# Mutations in a minibinder against precorrin-2 dehydrogenase

The binder covered a largely helical surface of precorrin-2 dehydrogenase from Bacillaceae, where exposed leucines lay among charged and polar side chains, next to a short stretch of strand.

Target sequence: MNSHLPMMVEWKGRRVVVAGGGRVALKRVKTLMTCRAEIIVVSPSLHPELSLLEKSGEITCYRRTFTSSDSKGTDLLIIATSDQKENDRIAALSERIPLINRVDGGSGGNVHFPGFLKRGRLTISVSTDGASPMLASKLKQRLESEYGEGYGEYVDFLHHCRTLLKESSMNKETQHDFLREILKEDYHDTEAQKRVLDDIHSYRKGGGTCQD

Starting binder, 94 residues: DDEEDKDIDVELLIKIYLILVRIEQVGYNIKEGLARAKRIVKQLKNEEIREKVMKKVEELMKANNKSGDFDDNDEAIEEARDVIVPLVQKLEEQ

The two are predicted to dock like this:
Amino acid sequence: MNSHLPMMVEWKGRRVVVAGGGRVALKRVKTLMTCRAEIIVVSPSLHPELSLLEKSGEITCYRRTFTSSDSKGTDLLIIATSDQKENDRIAALSERIPLINRVDGGSGGNVHFPGFLKRGRLTISVSTDGASPMLASKLKQRLESEYGEGYGEYVDFLHHCRTLLKESSMNKETQHDFLREILKEDYHDTEAQKRVLDDIHSYRKGGGTCQD
Amino acid sequence: DDEEDKDIDVELLIKIYLILVRIEQVGYNIKEGLARAKRIVKQLKNEEIREKVMKKVEELMKANNKSGDFDDNDEAIEEARDVIVPLVQKLEEQ
Repeated sequence: MNSHLPMMVEWKGRRVVVAGGGRVALKRVKTLMTCRAEIIVVSPSLHPELSLLEKSGEITCYRRTFTSSDSKGTDLLIIATSDQKENDRIAALSERIPLINRVDGGSGGNVHFPGFLKRGRLTISVSTDGASPMLASKLKQRLESEYGEGYGEYVDFLHHCRTLLKESSMNKETQHDFLREILKEDYHDTEAQKRVLDDIHSYRKGGGTCQD
Repeated sequence: DDEEDKDIDVELLIKIYLILVRIEQVGYNIKEGLARAKRIVKQLKNEEIREKVMKKVEELMKANNKSGDFDDNDEAIEEARDVIVPLVQKLEEQ
């Protein structure tokens, strides 16, 4: 029985609180930095790297224990202290927070972070809902190998093509046919991509023909 | 001014540290990031700190050039960050 739903959440400008200041909290903060959330760390003591991130302006830190006031306006809470009783206390204070991740797996959490990879606009995540973390890890590795670092440029090219076609006078069926053919040709070469973009520009006013 | 130089070096070390965090993130140009880090290292006022940090940045640049897939070098990036953290702490304690 699995009640989890995979979602892409826009975190820019949303408030995320991390309760804890050790290496687990640090790892979560570094992950969250990729999504431009407002990141707040609450802990009596902080790993030195968290102190550096605060000094850089990337995060805000409060050197104290978590209180109910930390729940106000919080969209996501990550409970990551090393003390299970403290984690239980924090969860009990946080009933109004809609998204709670408990790193220790205790009760009150409703959010999990799957393994994922990103190649620019492309995100792939893998979850077995706990059935086999080893299988999930192996699948992620295979996908990382198959969709290497350069794949992000290819996806950006596809996005650019779609944008240009939508700005054209072509009807949706013709746009769809163009995009299908572009994807079929699998243009990974930068010069080929440039030529395709130029071709789309030349078709916008001249009543171009779909190539089969 | 030794006190001004320490403040400058702390700010520069934090900038270098942030670059080393960013280059582990997907979508960042690792080669360009390391080149920028090297330029910042050259601005460090303390010669011993500059040489120590430059050695680590150059090691990362060499490793990146050989591999082309920097994900294999996550441990090396962590080691470089581990050099920076105590340098900042030491400067701030003085």

None of these binders was made or assayed, and all structures and outcomes were computed. Each design was built from, and compared with, the best design so far, and its mutations were carried forward only if predicted binding improved. Residues belong to the binder unless marked as the target's.

## 1. I14E and E92W

The starting binder was altered by I14E and E92W, and its predicted grip loosened greatly. I14, in helix 1, had rested against target K55 and S56, while E92, in helix 4, formed a salt bridge with that lysine. The variant could not be placed reliably, perhaps because it gave up nonpolar packing and a charge pair together.

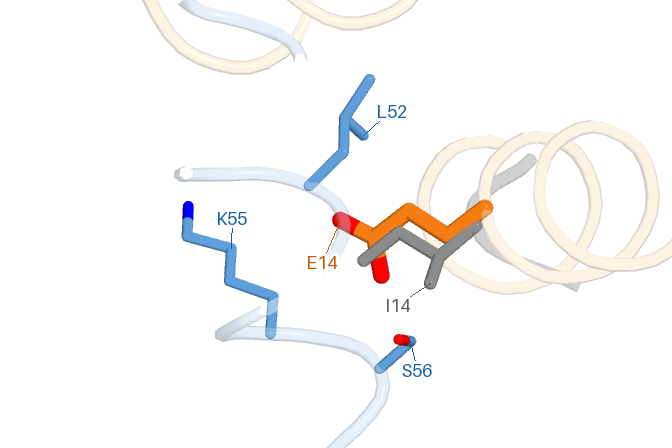
I14E near target L52, K55 and S56, with the old side chain gray, the new one orange and target residues blue. Only one of the repeated predictions is pictured each time, with dashes for its possible hydrogen bonds; a bond that most other predictions lack is treated as absent in the text.

## 2. V26A and R81G

Introduced into the starting binder, V26A and R81G produced a predicted gain in binding. In helix 1, alanine only grazed target K118, where valine had packed. In helix 4, glycine gave up a salt bridge to target E49 but removed a positive charge near target K30, possibly relieving repulsion. The binder shifted, bringing L18, Q25 and Y28 against target S56, K30 and R119, respectively. Both mutations were carried forward.

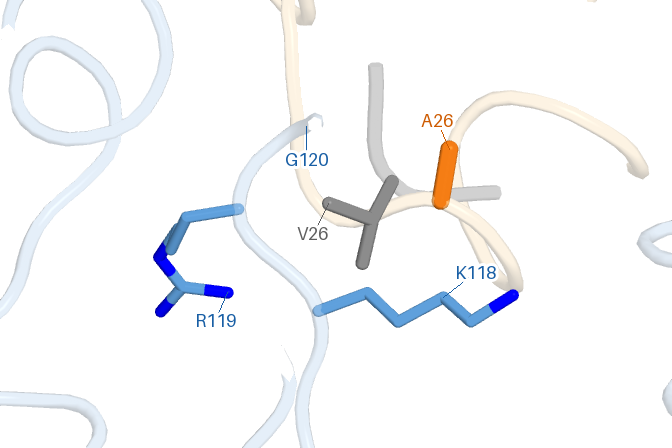
V26A beside target K118, R119 and G120.

## 3. D2A and N29G

For D2A and N29G, binding was expected to hold about level. Position 2 made no lasting target contact. Loop residue G29 gained a backbone hydrogen bond to target E149 as K31 lost one, a plausibly even exchange.

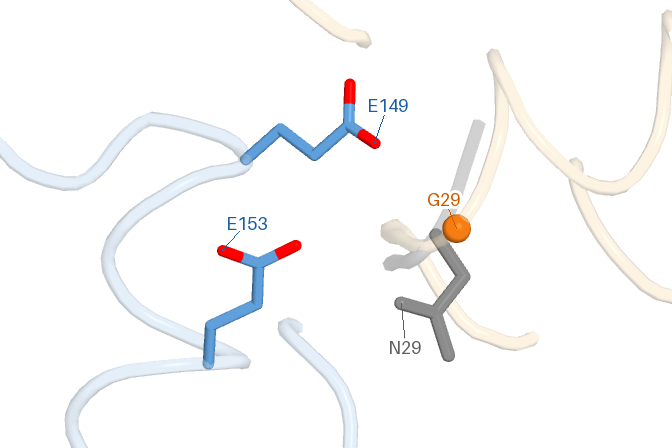
N29G beside target E149 and E153.

## 4. Y17A and E92Y

Altering the binder by Y17A and E92Y sharply weakened its modelled grip. Y17, in helix 1, had hydrogen-bonded to target E49 and lain against target L52 and L53. Alanine lacks that reach, and Y92 could not preserve the salt bridge to target K55. No dependable binding arrangement emerged.

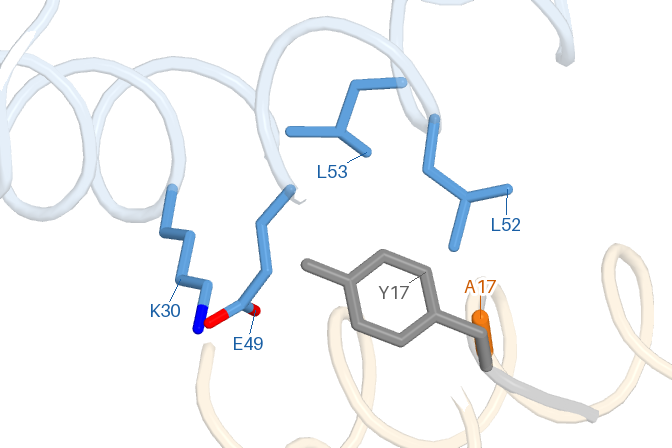
Y17A laid onto the earlier pose, near target E49, L52 and L53.

## 5. Y28F and N64D

In the best design so far, Y28F and N64D produced a predicted loss in binding. Loop residue Y28 had contacted target R119, G120 and G152 and hydrogen-bonded to target D156; phenylalanine retained only target G120. D64, in helix 3, placed a probably repulsive negative charge near target E149, and K31 lost its backbone bond to that glutamate.

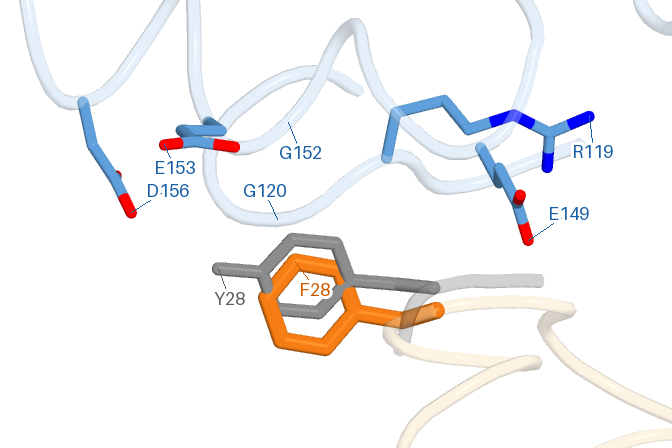
Y28F among target R119, G120, G152 and D156.

## 6. I30Y and D69L

For I30Y and D69L, binding was expected to fall. I30, in helix 2, had held target E149 through packing and a backbone hydrogen bond. Tyrosine kept neither, perhaps because of its bulk. Loop residue L69 reached that glutamate instead, but Y28 lost some packing.

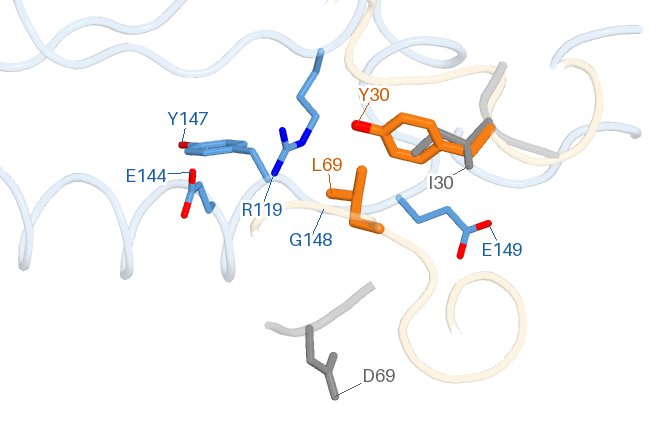
D69L and I30Y near target R119, E144 and E149, with the old binder laid onto the new pose.

## 7. R22I and Y28L

The binder was altered by R22I and Y28L, and its computed grip became far weaker. Isoleucine removed the salt bridge from helix 1 to target E58. Leucine only brushed target G120 and E149, without tyrosine's broad packing or hydrogen bond. Either loss could have dominated.

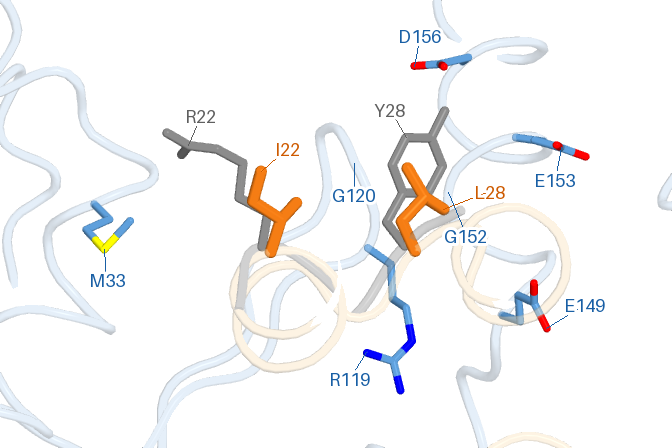
Y28L and R22I with target M33, R119, G120 and D156.

## 8. Y17F and D71S

Introducing Y17F and D71S produced a large predicted loss in binding. Phenylalanine preserved the ring's packing but not the hydrogen bond to target E49, while loop residue S71 removed a negative charge near target E144. The binder shifted, pairing E78 with target R23 and parting Y28 from target G152. The missing hydroxyl was a plausible cause, though not an isolated one.

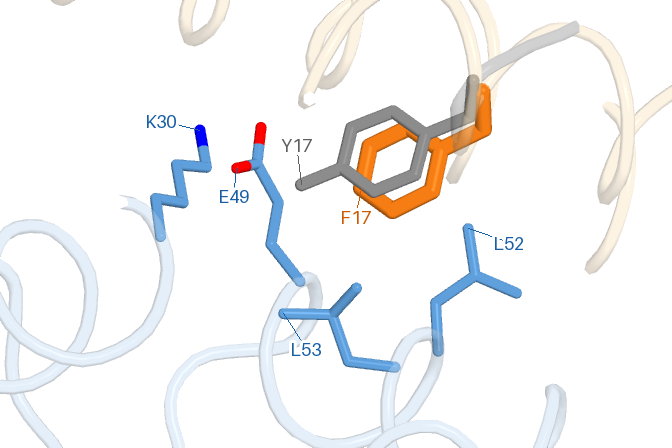
Y17F beside target K30, E49, L52 and L53.

## 9. G68Y and D69E

For G68Y and D69E, computed binding declined. Position 68 traded a marginal contact with target S145 for one with target Q141, and position 69 remained unengaged. I30 and K31 lost their backbone bonds to target E149, suggesting an indirect effect of the altered loop.

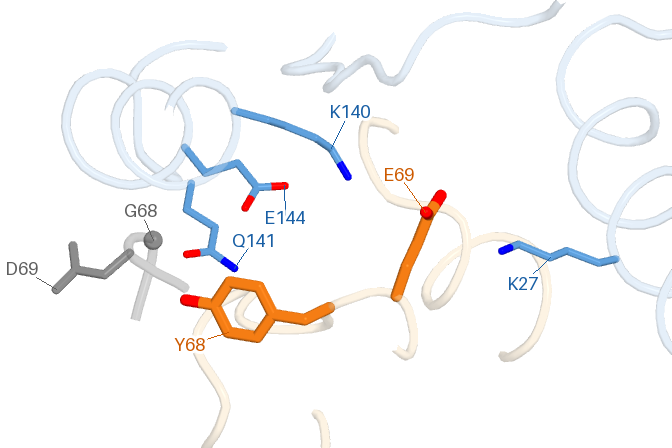
G68Y and D69E near target K140, Q141 and E144, with the old binder laid onto the new pose.

## 10. L18M and E24P

Altering helix 1 by L18M and E24P greatly loosened the predicted grip. Methionine kept leucine's contacts with target S56 and E58 and added target L53. Proline eliminated a salt bridge to target K30 and, lacking a backbone amide hydrogen, may have distorted the helix. Nearby Y28 also lost its packing.

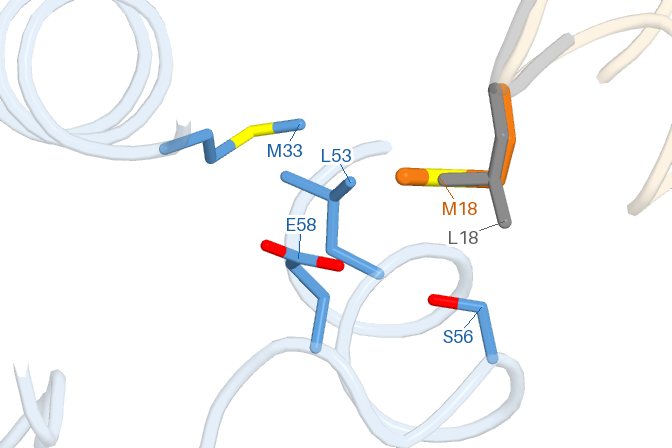
L18M among target M33, L53, S56 and E58.

## 11. D7E and I14L

Placed in the best design so far, D7E and I14L reduced predicted binding. Position 7 had no stable target partner, and leucine met target L52, K55 and S56 as isoleucine had. I30 lost its backbone bond to target E149, a change the local contacts did not explain.

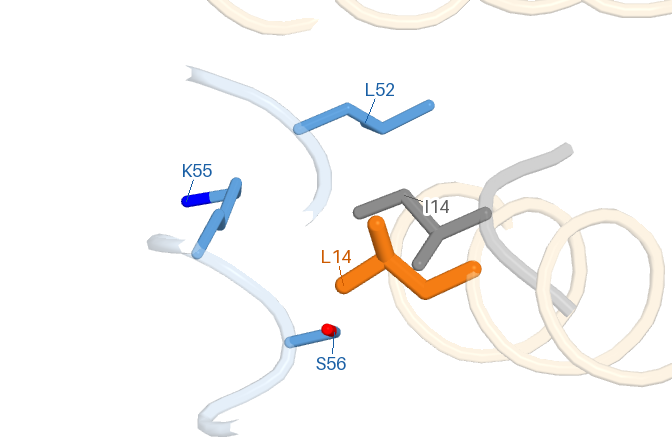
I14L beside target L52, K55 and S56.

## 12. I14T and L18H

For I14T and L18H, binding was expected to fall steeply. I14 and L18 had together covered target L52, K55, S56 and E58. The variant had no reliable placement, suggesting that more polar side chains suited this face of helix 1 poorly.

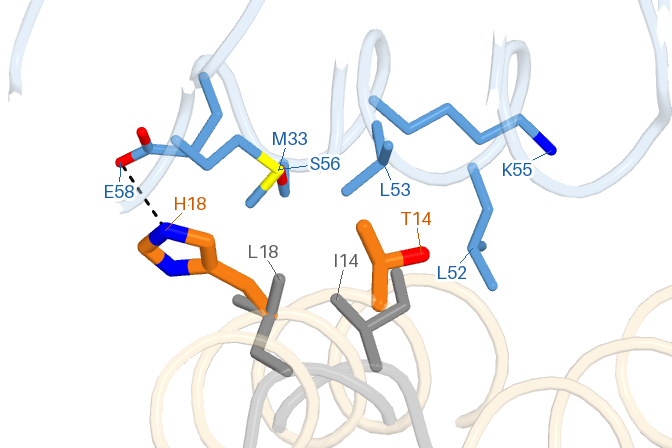
I14T and L18H near target L52, K55, S56 and E58.

## 13. I14L and A76L

The binder was altered by I14L and A76L, which loosened its modelled grip. L14 kept contact with target L52 and K55 but lost target S56. Position 76, in helix 4, stayed unengaged. This second decline with I14L suggested a preference for isoleucine's shape, although both designs carried another mutation.

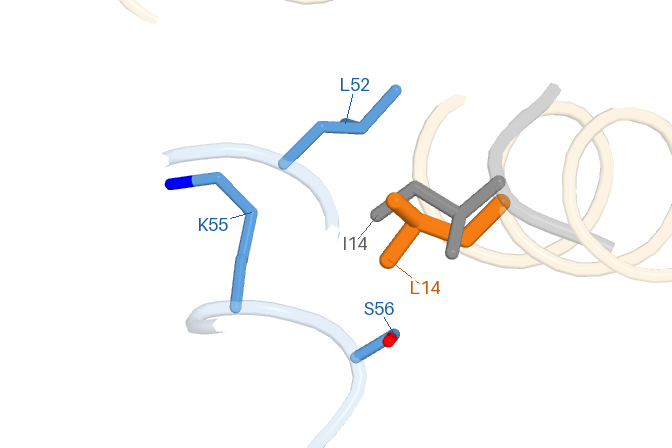
I14L with target L52, K55 and S56.

## 14. Y28F and D69T

Introduced together, Y28F and D69T produced little net change in predicted binding. F28 again retained only target G120, but T69 hydrogen-bonded to target R119 and D72 formed a salt bridge with target K140. These additions may have offset the lost tyrosine contacts.

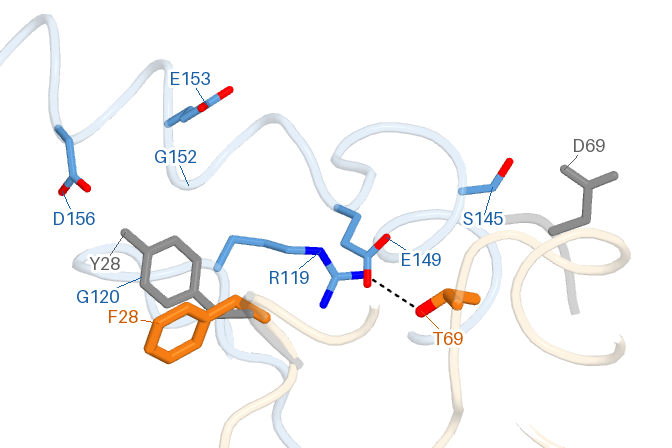
Y28F and D69T among target R119, G120, E149 and D156.

## 15. Y17L and I30T

For Y17L and I30T, computed binding dropped sharply. Leucine lost the hydrogen bond to target E49 and the contact with target L53. T30 kept the backbone bond to target E149 but not the packing. New contacts from F70 and D71 apparently could not compensate.

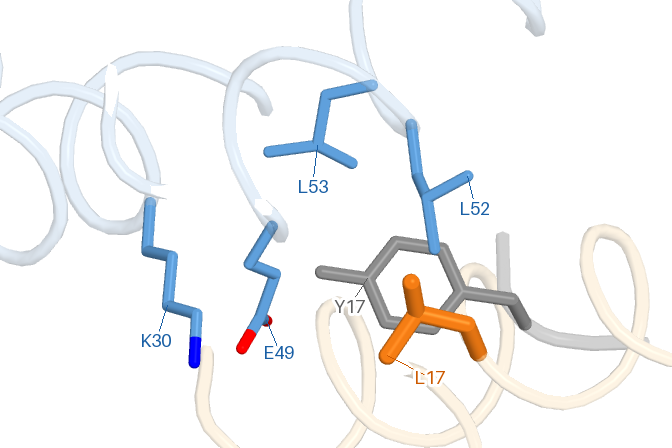
Y17L beside target K30, E49, L52 and L53.

## 16. A26Q and G68A

Altering the binder by A26Q and G68A left its predicted grip much as it was. Q26 settled against target T34, A68 gave up a faint contact with target S145, and K31 lost its backbone bond to target E149. These changes appeared to balance.

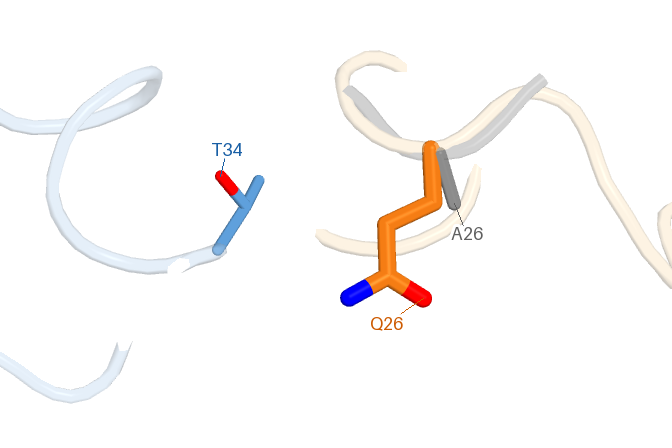
A26Q beside target T34.

## 17. N64H and D69T

Introduced into the best design so far, N64H and D69T produced a predicted gain in binding. Histidine hydrogen-bonded to target E149, which asparagine had scarcely reached. T69 lightly met target R119, and E92 added packing against target K55. The new hydrogen bond plausibly contributed, but neither mutation was examined alone. Both were carried forward.

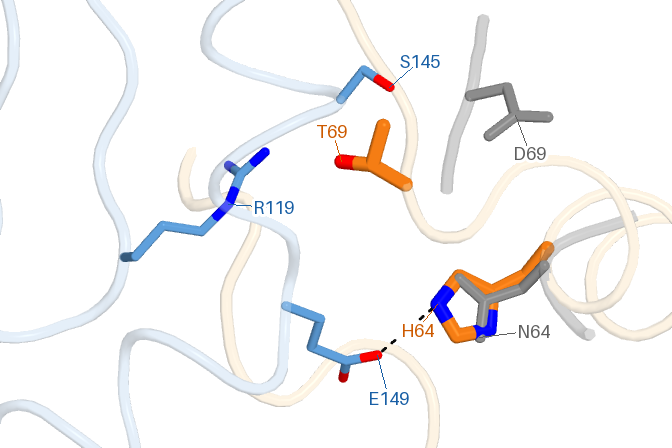
N64H and D69T near target R119, S145 and E149.

## 18. G81R and K90M

For G81R and K90M, binding was expected to fall. Arginine restored both the salt bridge to target E49 and the like-charge approach to target K30, while V85 lost contact with target E49. Position 90 made no steady contact with either side chain. Together with design 2, this suggested that R81 cost more than it contributed.

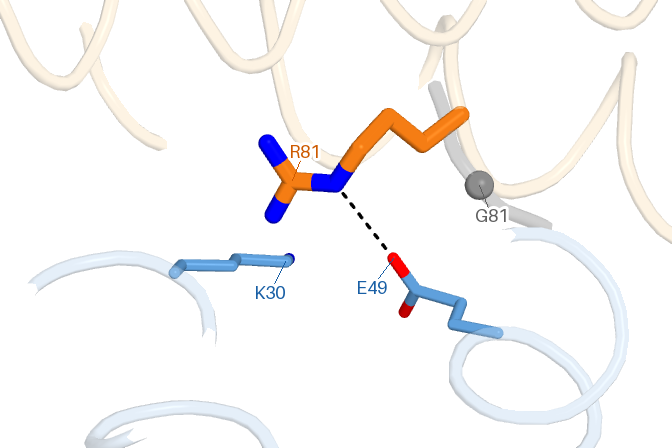
G81R beside target K30 and E49.

## Overall best design

Design 17 was the best overall. It carried V26A, N64H, D69T and R81G and was predicted to bind far better than the starting binder, with a confidently modelled interface.

Final sequence: DDEEDKDIDVELLIKIYLILVRIEQAGYNIKEGLARAKRIVKQLKNEEIREKVMKKVEELMKAHNKSGTFDDNDEAIEEAGDVIVPLVQKLEEQ

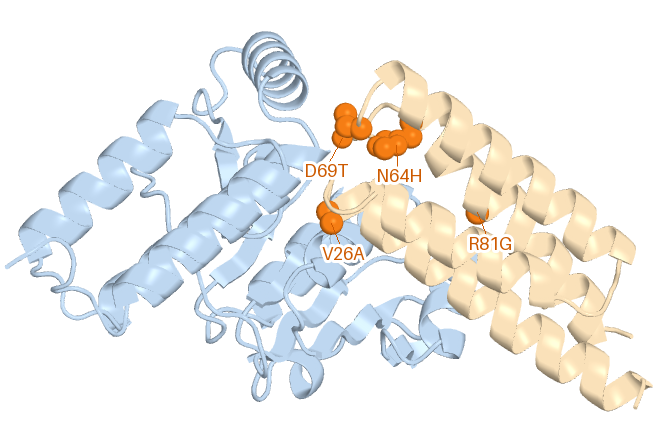
The final complex, with the target pale blue, the binder pale orange and side chains that differ from the start as orange spheres.

## What the predictions favored

Because mutations came in pairs, preferences at single positions were inferred. In helix 1, the predictions favored nonpolar I14 and L18 against the target surface from L52 to E58. Position 17 appeared to need tyrosine, with its ring on the target leucines and its hydroxyl bonded to target E49. Around this core, R22, E24 and E92 supplied opposite charges to target E58, K30 and K55, respectively.

On the second patch, the predictions favored an aromatic ring at position 28, preferably tyrosine reaching target D156. They also favored hydrogen bonds to target E149 from H64 and the backbone of residues 29 to 31, with isoleucine packing at position 30. Losing the K31 bond was tolerable, whereas losing the I30 bond always accompanied weaker predicted binding.

Features to avoid were replacements for Y17 or I14, proline at position 24, and like charges facing each other, as with aspartate at position 64 near target E149 or arginine at position 81 near target K30.